# A nanobody against the IS66 accessory protein TnpB

The target was the IS66 family insertion sequence element accessory protein TnpB from a Polyangiaceae bacterium, and the binder was a 122-residue nanobody. Every structure and every effect on binding described here was computed from a prediction of the complex, and none was measured.

Target sequence: MLDLFIPRQINKVLIYPKPISMRWGTTRLRSFCADTLGVEPQPDMAFLFTNKKQDTLLLYLVSEDGDQTLMKKLDRGAFMVPTAQPDGPPFVSVRRSALSKLFR

Starting nanobody: EVQLQASGGGFVQPGGSLRLSCAASGAISSLRLAGWFRQAPGKEREFVSAIIFGGSEIHYYADSVKGRFTISRDNSKNTVYLQMNSLRAEDTATYYCAWGPDYSWSSDFKYWGQGTQVTVSS

Predicted starting complex, target first:
Amino acid sequence: MLDLFIPRQINKVLIYPKPISMRWGTTRLRSFCADTLGVEPQPDMAFLFTNKKQDTLLLYLVSEDGDQTLMKKLDRGAFMVPTAQPDGPPFVSVRRSALSKLFR
Amino acid sequence: EVQLQASGGGFVQPGGSLRLSCAASGAISSLRLAGWFRQAPGKEREFVSAIIFGGSEIHYYADSVKGRFTISRDNSKNTVYLQMNSLRAEDTATYYCAWGPDYSWSSDFKYWGQGTQVTVSS
């Protein structure tokens, strides 16, 4: 089972099911969450992104003192991407306890 | 078991307002998602709005209703509301509320209400 560090204050994880560039910095990630996902980042949220191959995960977090990213590259296999509703929010919101489904 | 009661529909002129209510009862302590869908005769059901709660709230709207509709929740009454302003004829539909635990890989909105009719006409 793959390890993924999620701080304990996070109670919901927002997963974007389409690929993004793993070169995006925190400024672009924050704008993307607010403008494209329609979600202003809050400290109890984590945002999870992947690349086209789905072998790299990018976790985006905010806190009162700044933004953070954590990147994890898989040596083998691929991270499972959920399917968003076609005419609903462009992300999938899950509780921490459901994250095991990312890793099959 | 979860029971949903939707209410607040009615007849209104264009430009008017209505407020829909959806009260949930039963085994609801694990629910974190509520929303509204609508279906006009001869059309497919379409998403209107959702609220994700439990910690910070996320409010999401279909493009066709942004700026006119507001979703909100009363935690103490386990009730979700849809405030509909600046109503148009194309908003005429049966409105369904739906609740669920979270978005998940295998499920969406799990529980559905009976619907309430909204008619916008001069």
């Amino acid at each position: 089972m793959l390890d993924l560090f999620i701080p304990r204050q996070i109670n919901k994880v927002l997963i974007y099911p389409k690929p993004i560039s793993m070169r995006w910095g925190t400024t672009r990630l924050r704008s993307f969450c607010a403008d494209t996902l329609g979600v202003e980042p809050q400290p109890d949220m984590a945002f999870l992104f992947t690349n086209k191959k789905q072998d790299t995960l990018l976790l985006y977090l905010v806190s009162e003192d700044g933004d953070q990213t954590l990147m994890k590259k898989l040596d083998r296999g691929a991270f499972m991407v959920p399917t968003a509703q076609p005419d609903g929010p462009p992300f999938v919101s899950v509780r921490r306890s459901a994250l095991s489904k990312l890793f099959r | 078991e979860v029971q949903l009661q939707a209410s607040g529909g009615g007849f209104v002129q264009p430009g008017g307002s209505l407020r829909l209510s959806c009260a949930a009862s039963g085994a609801i302590s694990s629910l974190r998602l509520a929303g509204w869908f609508r279906q006009a005769p001869g059309k497919e059901r379409e998403f209107v709005s959702a609220i994700i709660f439990g910690g910070s709230e996320i409010h999401y709207y279909a493009d066709s209703v942004k700026g006119r509709f507001t979703i909100s929740r009363d935690n103490s009454k386990n009730t979700v509301y849809l405030q509909m302003n600046s109503l148009r004829a194309e908003d005429t539909a049966t409105y369904y509320c739906a609740w669920g635990p979270d978005y998940s890989w295998s499920s969406d909105f799990k529980y559905w209400g009976q619907g309430t009719q909204v008619t916008v006409s001069s």

Residues are numbered sequentially along each chain, without an antibody numbering scheme.

In the starting model, CDR2 lay against target K12, Q42 and D44. Binder G54 and S56 supplied hydrogen bonds there, while I58 rested on target K12, L14, V39 and M45. Framework residues F47 and Y60 covered the target loop from D87 to P90.

In CDR3, D102 met target R95, Y103 made a backbone hydrogen bond with target S93, W105 touched target P82 and L102, and D108 hydrogen-bonded to target Q85. In CDR1, R32 sat close to the like charge of target R95.

## CDR2 and its neighboring loops

Round 1 tested S56→T. Set against the starting design, the variant was predicted to be an equivalent binder. Threonine kept the serine's backbone hydrogen bonds to target K12 and D44, its further hydrogen bond to D44 and its contact with Q42. The larger side chain also reached target M45. Both residues offer a small hydroxyl-bearing side chain, which probably explains why they were interchangeable. The starting design stayed in place.

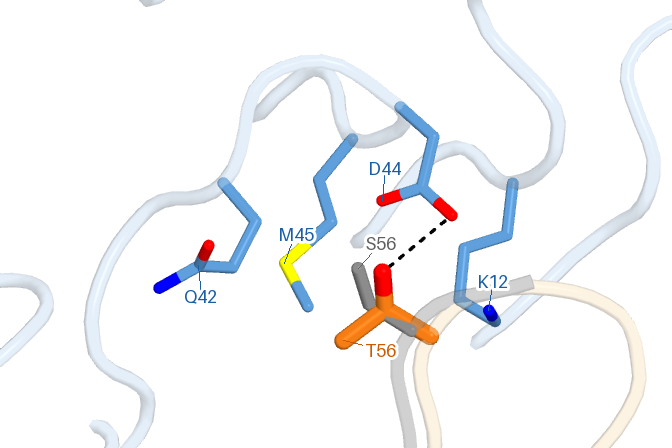
S56→T beside target K12, Q42, D44 and M45, with the old side chain in gray, the new one in orange and target residues in blue. The close-ups each come from a single predicted structure, whose polar contacts are dashed; a bond that most other predictions lack is treated as absent in the text.

In round 2, R32→Y/S56→T/S107→G made for a better binder in the prediction. Tyrosine at CDR1 position 32 replaced a positive charge near target R95 with a ring that lay against it. T56 behaved as before, and G107 in CDR3 grazed target T83 and Q85, where the serine had made no lasting contact. Relief of charge repulsion is a plausible reason for the gain, though the swaps at 32 and 107 were not separated. All three were carried forward in the best design so far.

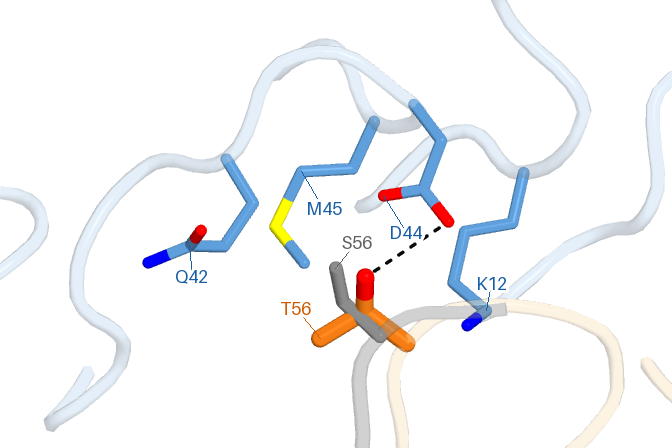
S56→T, one of this round's swaps, with target K12, Q42, D44 and M45.

## Along CDR3

In round 3, D102→H greatly weakened predicted binding. The aspartate had formed a salt bridge with target R95 and a hydrogen bond to its backbone. Histidine lost both, although it kept a backbone hydrogen bond with target V94 and touched K12, S93, V94 and R95. A bulkier, mostly neutral ring was apparently a poor substitute for a carboxylate in these positively charged surroundings. D102 was retained.

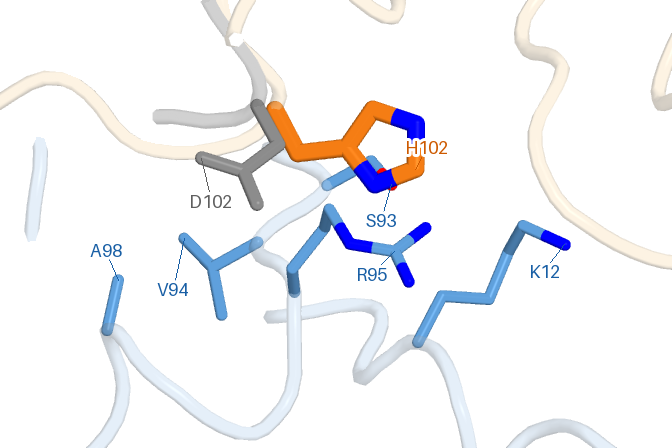
D102→H with target K12, S93, V94, R95 and A98.

What F109→L did in round 4 was leave modelled binding about as it was. Neither side chain held a steady contact with the target, which may be why the swap mattered little. Nearby, binder W105 shifted from target M80, P82 and L102 to P89 without a clear net cost. The swap was not adopted.

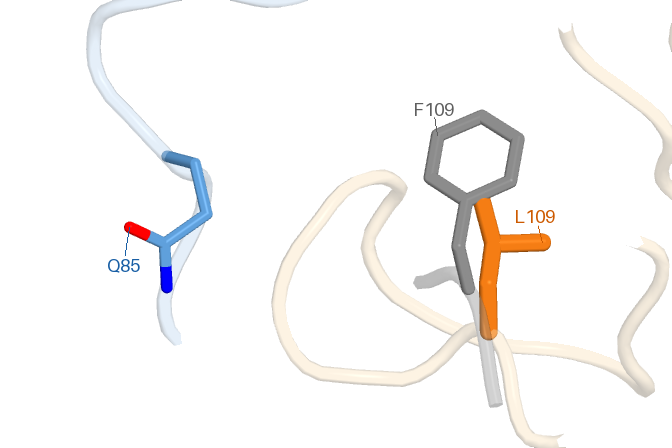
F109→L near target Q85.

## The CDR2 hairpin

As a result of G54→Q in round 5, predicted affinity was lost. The backbone hydrogen bond to target K12 survived, and the glutamine added a contact with target R95, while binder W105 traded target M80 for K101. These contacts do not readily explain the decline. Glycine allows backbone angles that other residues resist, and the CDR2 turn may rely on that freedom. G54 stayed.

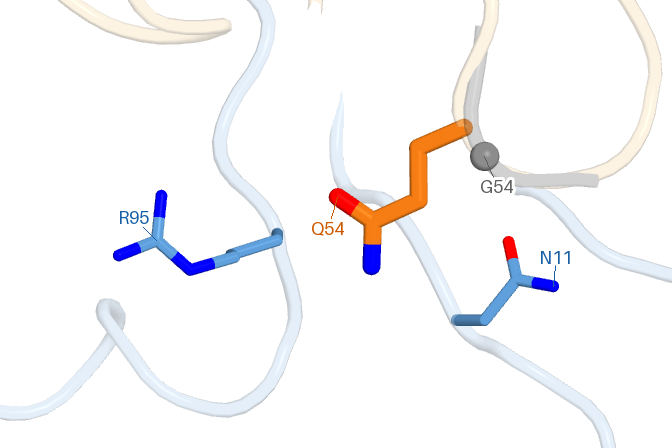
G54→Q with target N11 and R95.

The I58→E variant of round 6, compared with the best design so far, was predicted to be a far weaker binder. Isoleucine had sat on the hydrophobic patch formed by target L14, V39 and M45. With glutamate there, the nanobody could not be placed reliably on the target, so no new contacts could be read. Burying a charge against nonpolar side chains is costly and was the likely cause. The swap was discarded.

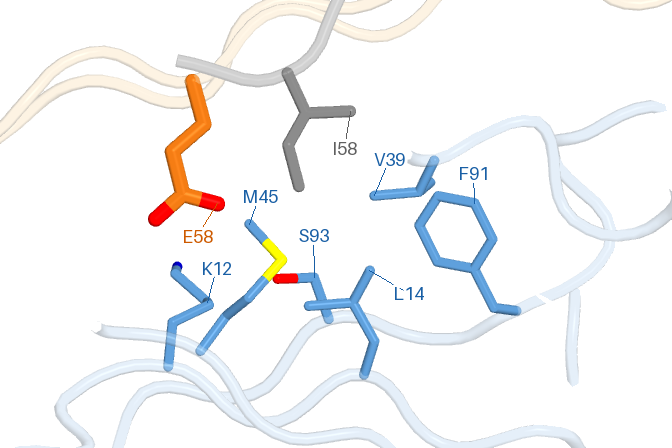
I58→E with target K12, L14, V39, M45, F91 and S93.

In round 7, F53→W made for a better binder by computation. Both rings only brushed target K12, and the new contacts appeared elsewhere. Framework F37 met target D87, framework R45 formed a salt bridge with that same aspartate, and binder G107 gained a backbone hydrogen bond with target T83. The larger ring may have adjusted how the nanobody sat, but its own contacts did not account for the gain. W53 joined the best design so far.

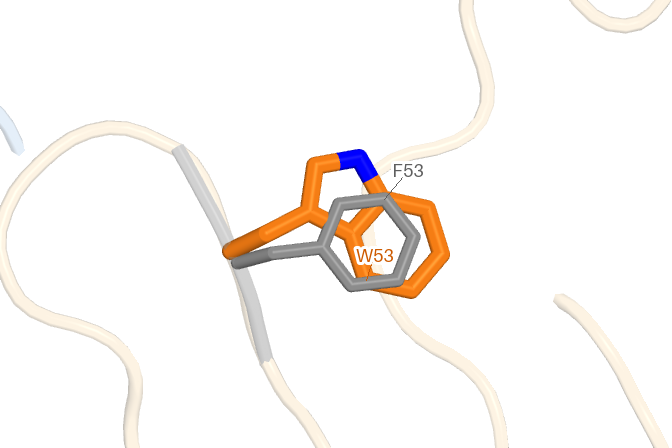
F53→W, with no target residue close enough to be drawn.

## Around target R95

In round 8, Y32→E/W53→L/D108→V weakened predicted binding. Glutamate at 32 replaced the tyrosine's hydrogen bond to target R95 with a salt bridge. L53 remained at the fringe of target K12, and V108 grazed only target Q85, where the aspartate had also skimmed F91, V92 and S93. Binder D102 lost its backbone hydrogen bond with target R95, and Y103 left target K101. No single swap could be blamed, but the new salt bridge was not enough to carry the set, and none of it was kept.

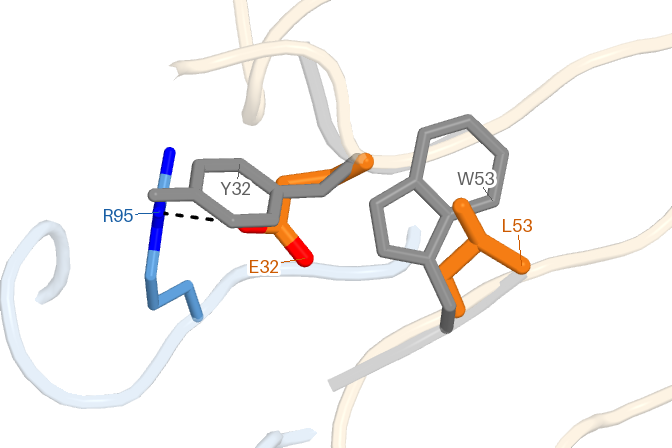
Y32→E and W53→L, shown with target R95.

What Y32→G/I58→R/G107→V did in round 9 was sharply reduce modelled binding. The complex had no dependable arrangement. The swaps removed the ring beside target R95, put a charge where isoleucine had met target L14, V39 and M45, and added a branched side chain where the binder's backbone had bonded to target T83. Any of these could have hurt, although the result agreed with round 6 in suggesting that position 58 is a poor place for a charge. The variant was dropped.

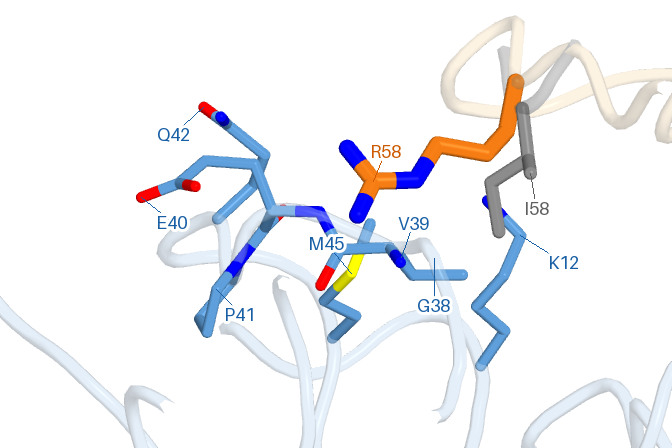
I58→R laid onto the earlier design's pose, with target K12, G38, V39, E40, P41, Q42 and M45.

With Y32→V alone in round 10, a great deal of predicted affinity was lost. Valine still touched target R95 but could not make the tyrosine's hydrogen bond to it. Since valine is also uncharged, merely avoiding repulsion at this position seemed insufficient. Tyrosine's reach, flat ring and hydroxyl probably suit the arginine better than a short aliphatic group does. Y32 was retained.

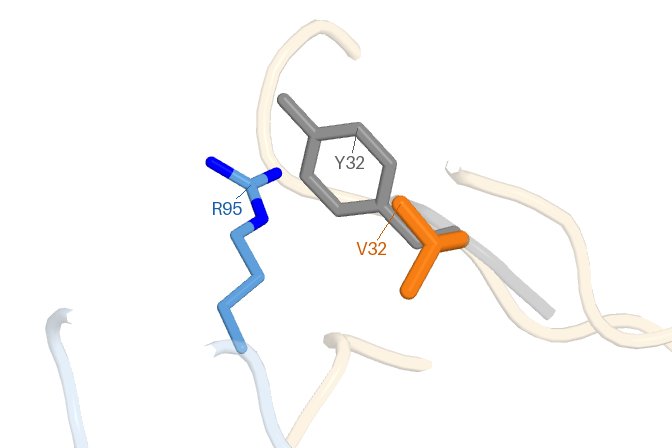
Y32→V beside target R95.

## Near target T83 and S93

The S106→Q variant of round 11, set against the best design so far, was predicted to be a stronger binder. This CDR3 position only skimmed target T83 with either residue. Elsewhere, framework Y60 left target P90, reached V39 and hydrogen-bonded to the backbone of L37. Binder D108 gained a hydrogen bond to the backbone of target S93, while F47 lost its contact with target D87. The benefit therefore looked indirect, perhaps through a small change in seating. Q106 was carried forward.

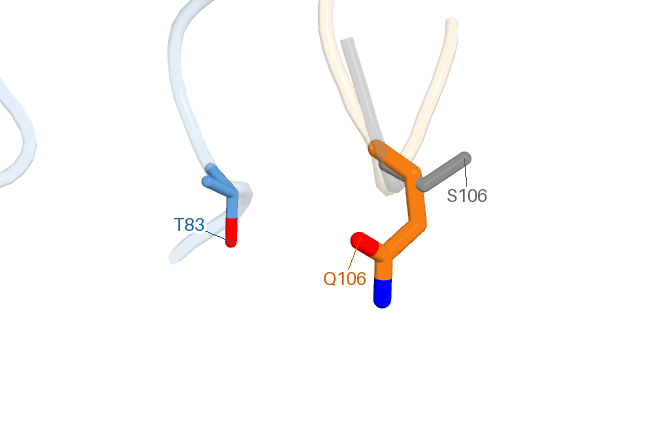
S106→Q next to target T83.

In round 12, L33→Q made for a worse binder in the model. The CDR1 leucine had lightly touched target S93, and glutamine held no steady contact. Binder Y60 lost its hold on target L37 and V39 and returned to P90, and D102 lost its backbone hydrogen bond with target R95. The leucine may support the surrounding loops in a way that a polar residue cannot. L33 stayed.

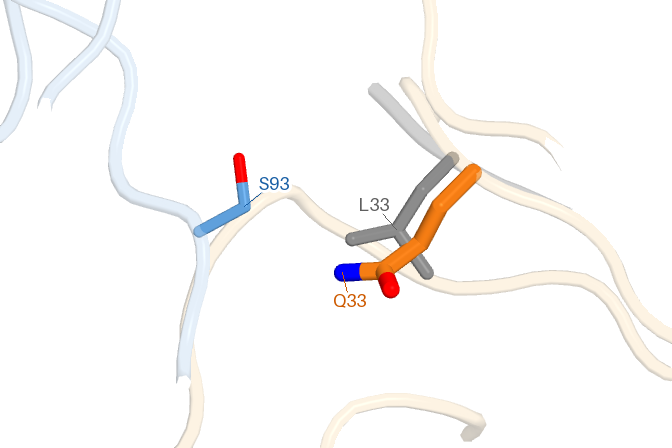
L33→Q next to target S93.

## The CDR2 turn at target D44

In round 13, T56→F strongly weakened predicted binding. Phenylalanine kept the backbone hydrogen bonds to target K12 and D44 and lay across Q42, P43 and D44, but it had no hydroxyl to bond with the aspartate. Binder Y32 also lost its contacts with target K12 and S93. Given that serine and threonine had performed alike, this site appeared to favor a small hydrogen-bond donor over a large ring. T56 was kept.

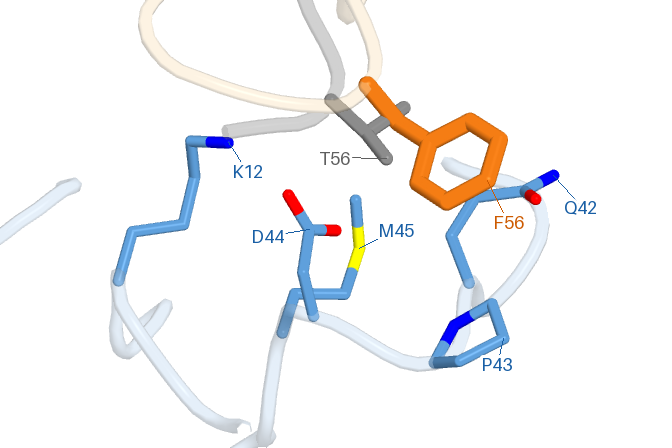
T56→F with target K12, Q42, P43, D44 and M45.

What G55→Q did in round 14 was cut modelled binding steeply. Like the glycine, glutamine made only glancing contact with target N11, K12 and D44. However, neighboring G54 lost its backbone hydrogen bond to target K12, and binder Y60 lost its bond to target L37. A side chain at 55 probably distorted the turn that presents the CDR2 backbone to the target. The swap was set aside.

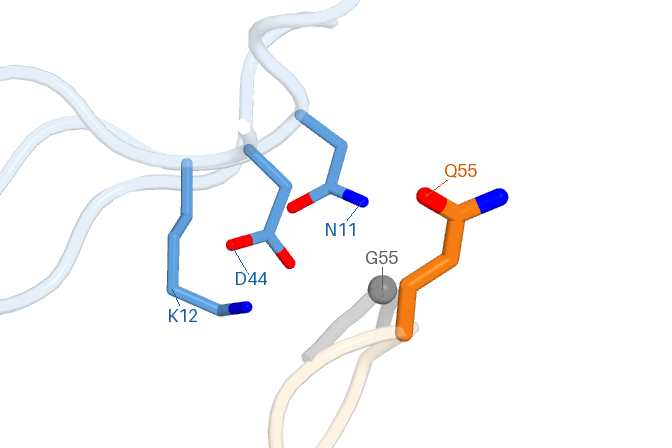
G55→Q with target N11, K12 and D44.

## The aromatic residues of CDR3

As a result of G54→R/Y103→G/F109→W in round 15, much predicted affinity was lost. The nanobody took up a different pose, in which R54 grazed target G38 and E40 instead of bonding to K12. Y103 had lain against the target helix at A98, K101 and L102, whereas glycine only brushed target R95. W109 lacked the contact that F109 had by then made with target Q85. Losing the turn glycine and the helix-facing ring could both have contributed, but their effects could not be separated. None of the swaps was kept.

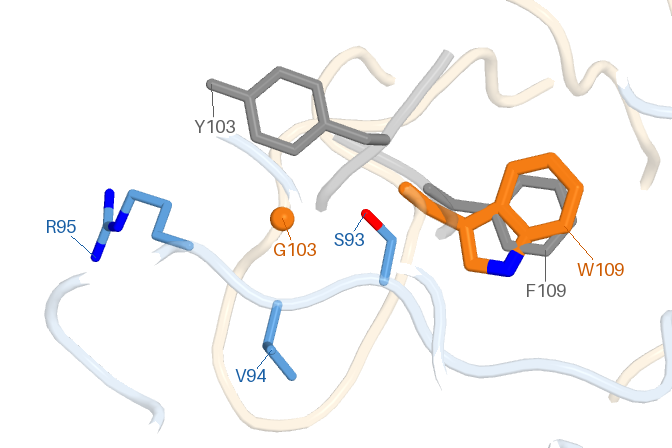
Y103→G and F109→W with target S93, V94 and R95, the old binder laid onto the new pose.

In round 16, the W105→Y variant was predicted to be a far weaker binder than the best design so far. Tryptophan had covered target M80, V81, P82 and L102 and made a backbone hydrogen bond with T83. Tyrosine gained a hydrogen bond to the backbone of target L102 but lost V81 and the T83 bond, while binder Y60 withdrew from target L37, G38 and V39. The broader indole probably fits this hydrophobic surface better. W105 stayed.

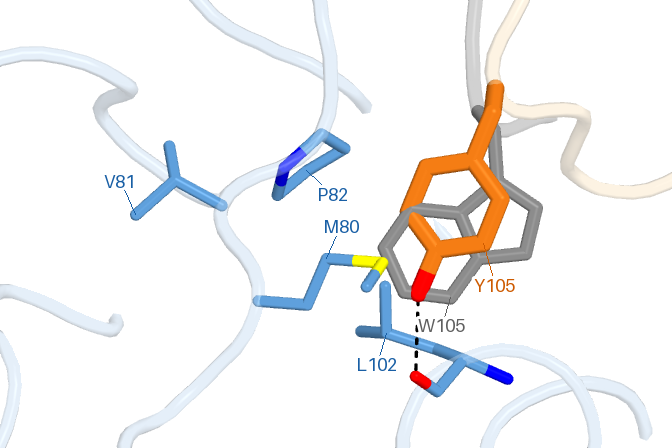
W105→Y with target M80, V81, P82 and L102.

## The final design

The best design overall came from round 11 and carried R32→Y/F53→W/S56→T/S106→Q/S107→G. It was predicted to bind far better than the start, and its interface was modelled with confidence.

Final nanobody: EVQLQASGGGFVQPGGSLRLSCAASGAISSLYLAGWFRQAPGKEREFVSAIIWGGTEIHYYADSVKGRFTISRDNSKNTVYLQMNSLRAEDTATYYCAWGPDYSWQGDFKYWGQGTQVTVSS

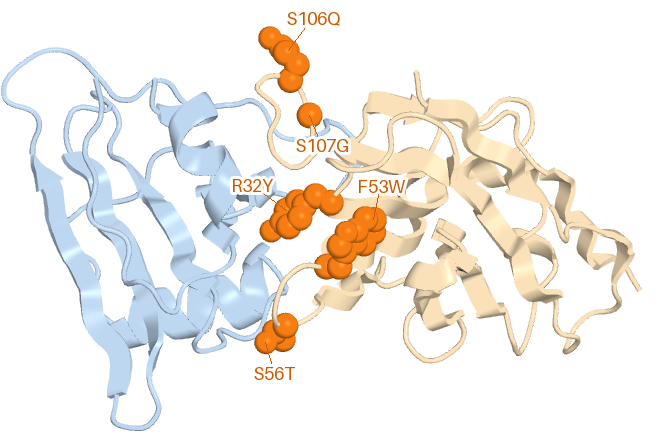
The whole final complex, with the target in pale blue, the binder in pale orange and side chains that differ from the start as orange spheres.

## What this target wants

Around target R95, the predictions favor tyrosine at binder position 32 and aspartate at 102. They also favor two hydrophobic anchors: isoleucine at 58 on target L14, V39 and M45, and tryptophan at 105 on target M80 to P82 and L102. At target K12 and D44, they prefer a CDR2 turn with glycines at 54 and 55 and serine or threonine at 56.

In the final model, binder Y103 covered the target helix, G107 and D108 bonded to the target backbone, and framework F37, R45, F47 and Y60 completed the interface, though none of these was tested alone. W53, Q106 and L33 were favored despite little direct contact.

The predictions argue against a charge at 58, side chains at 54 or 55, a large ring at 56, valine at 32, glutamine at 33, histidine at 102 and tyrosine at 105. An added contact or hydrogen bond was no guarantee of better predicted binding, so they favor judging each swap by its effect on the whole interface.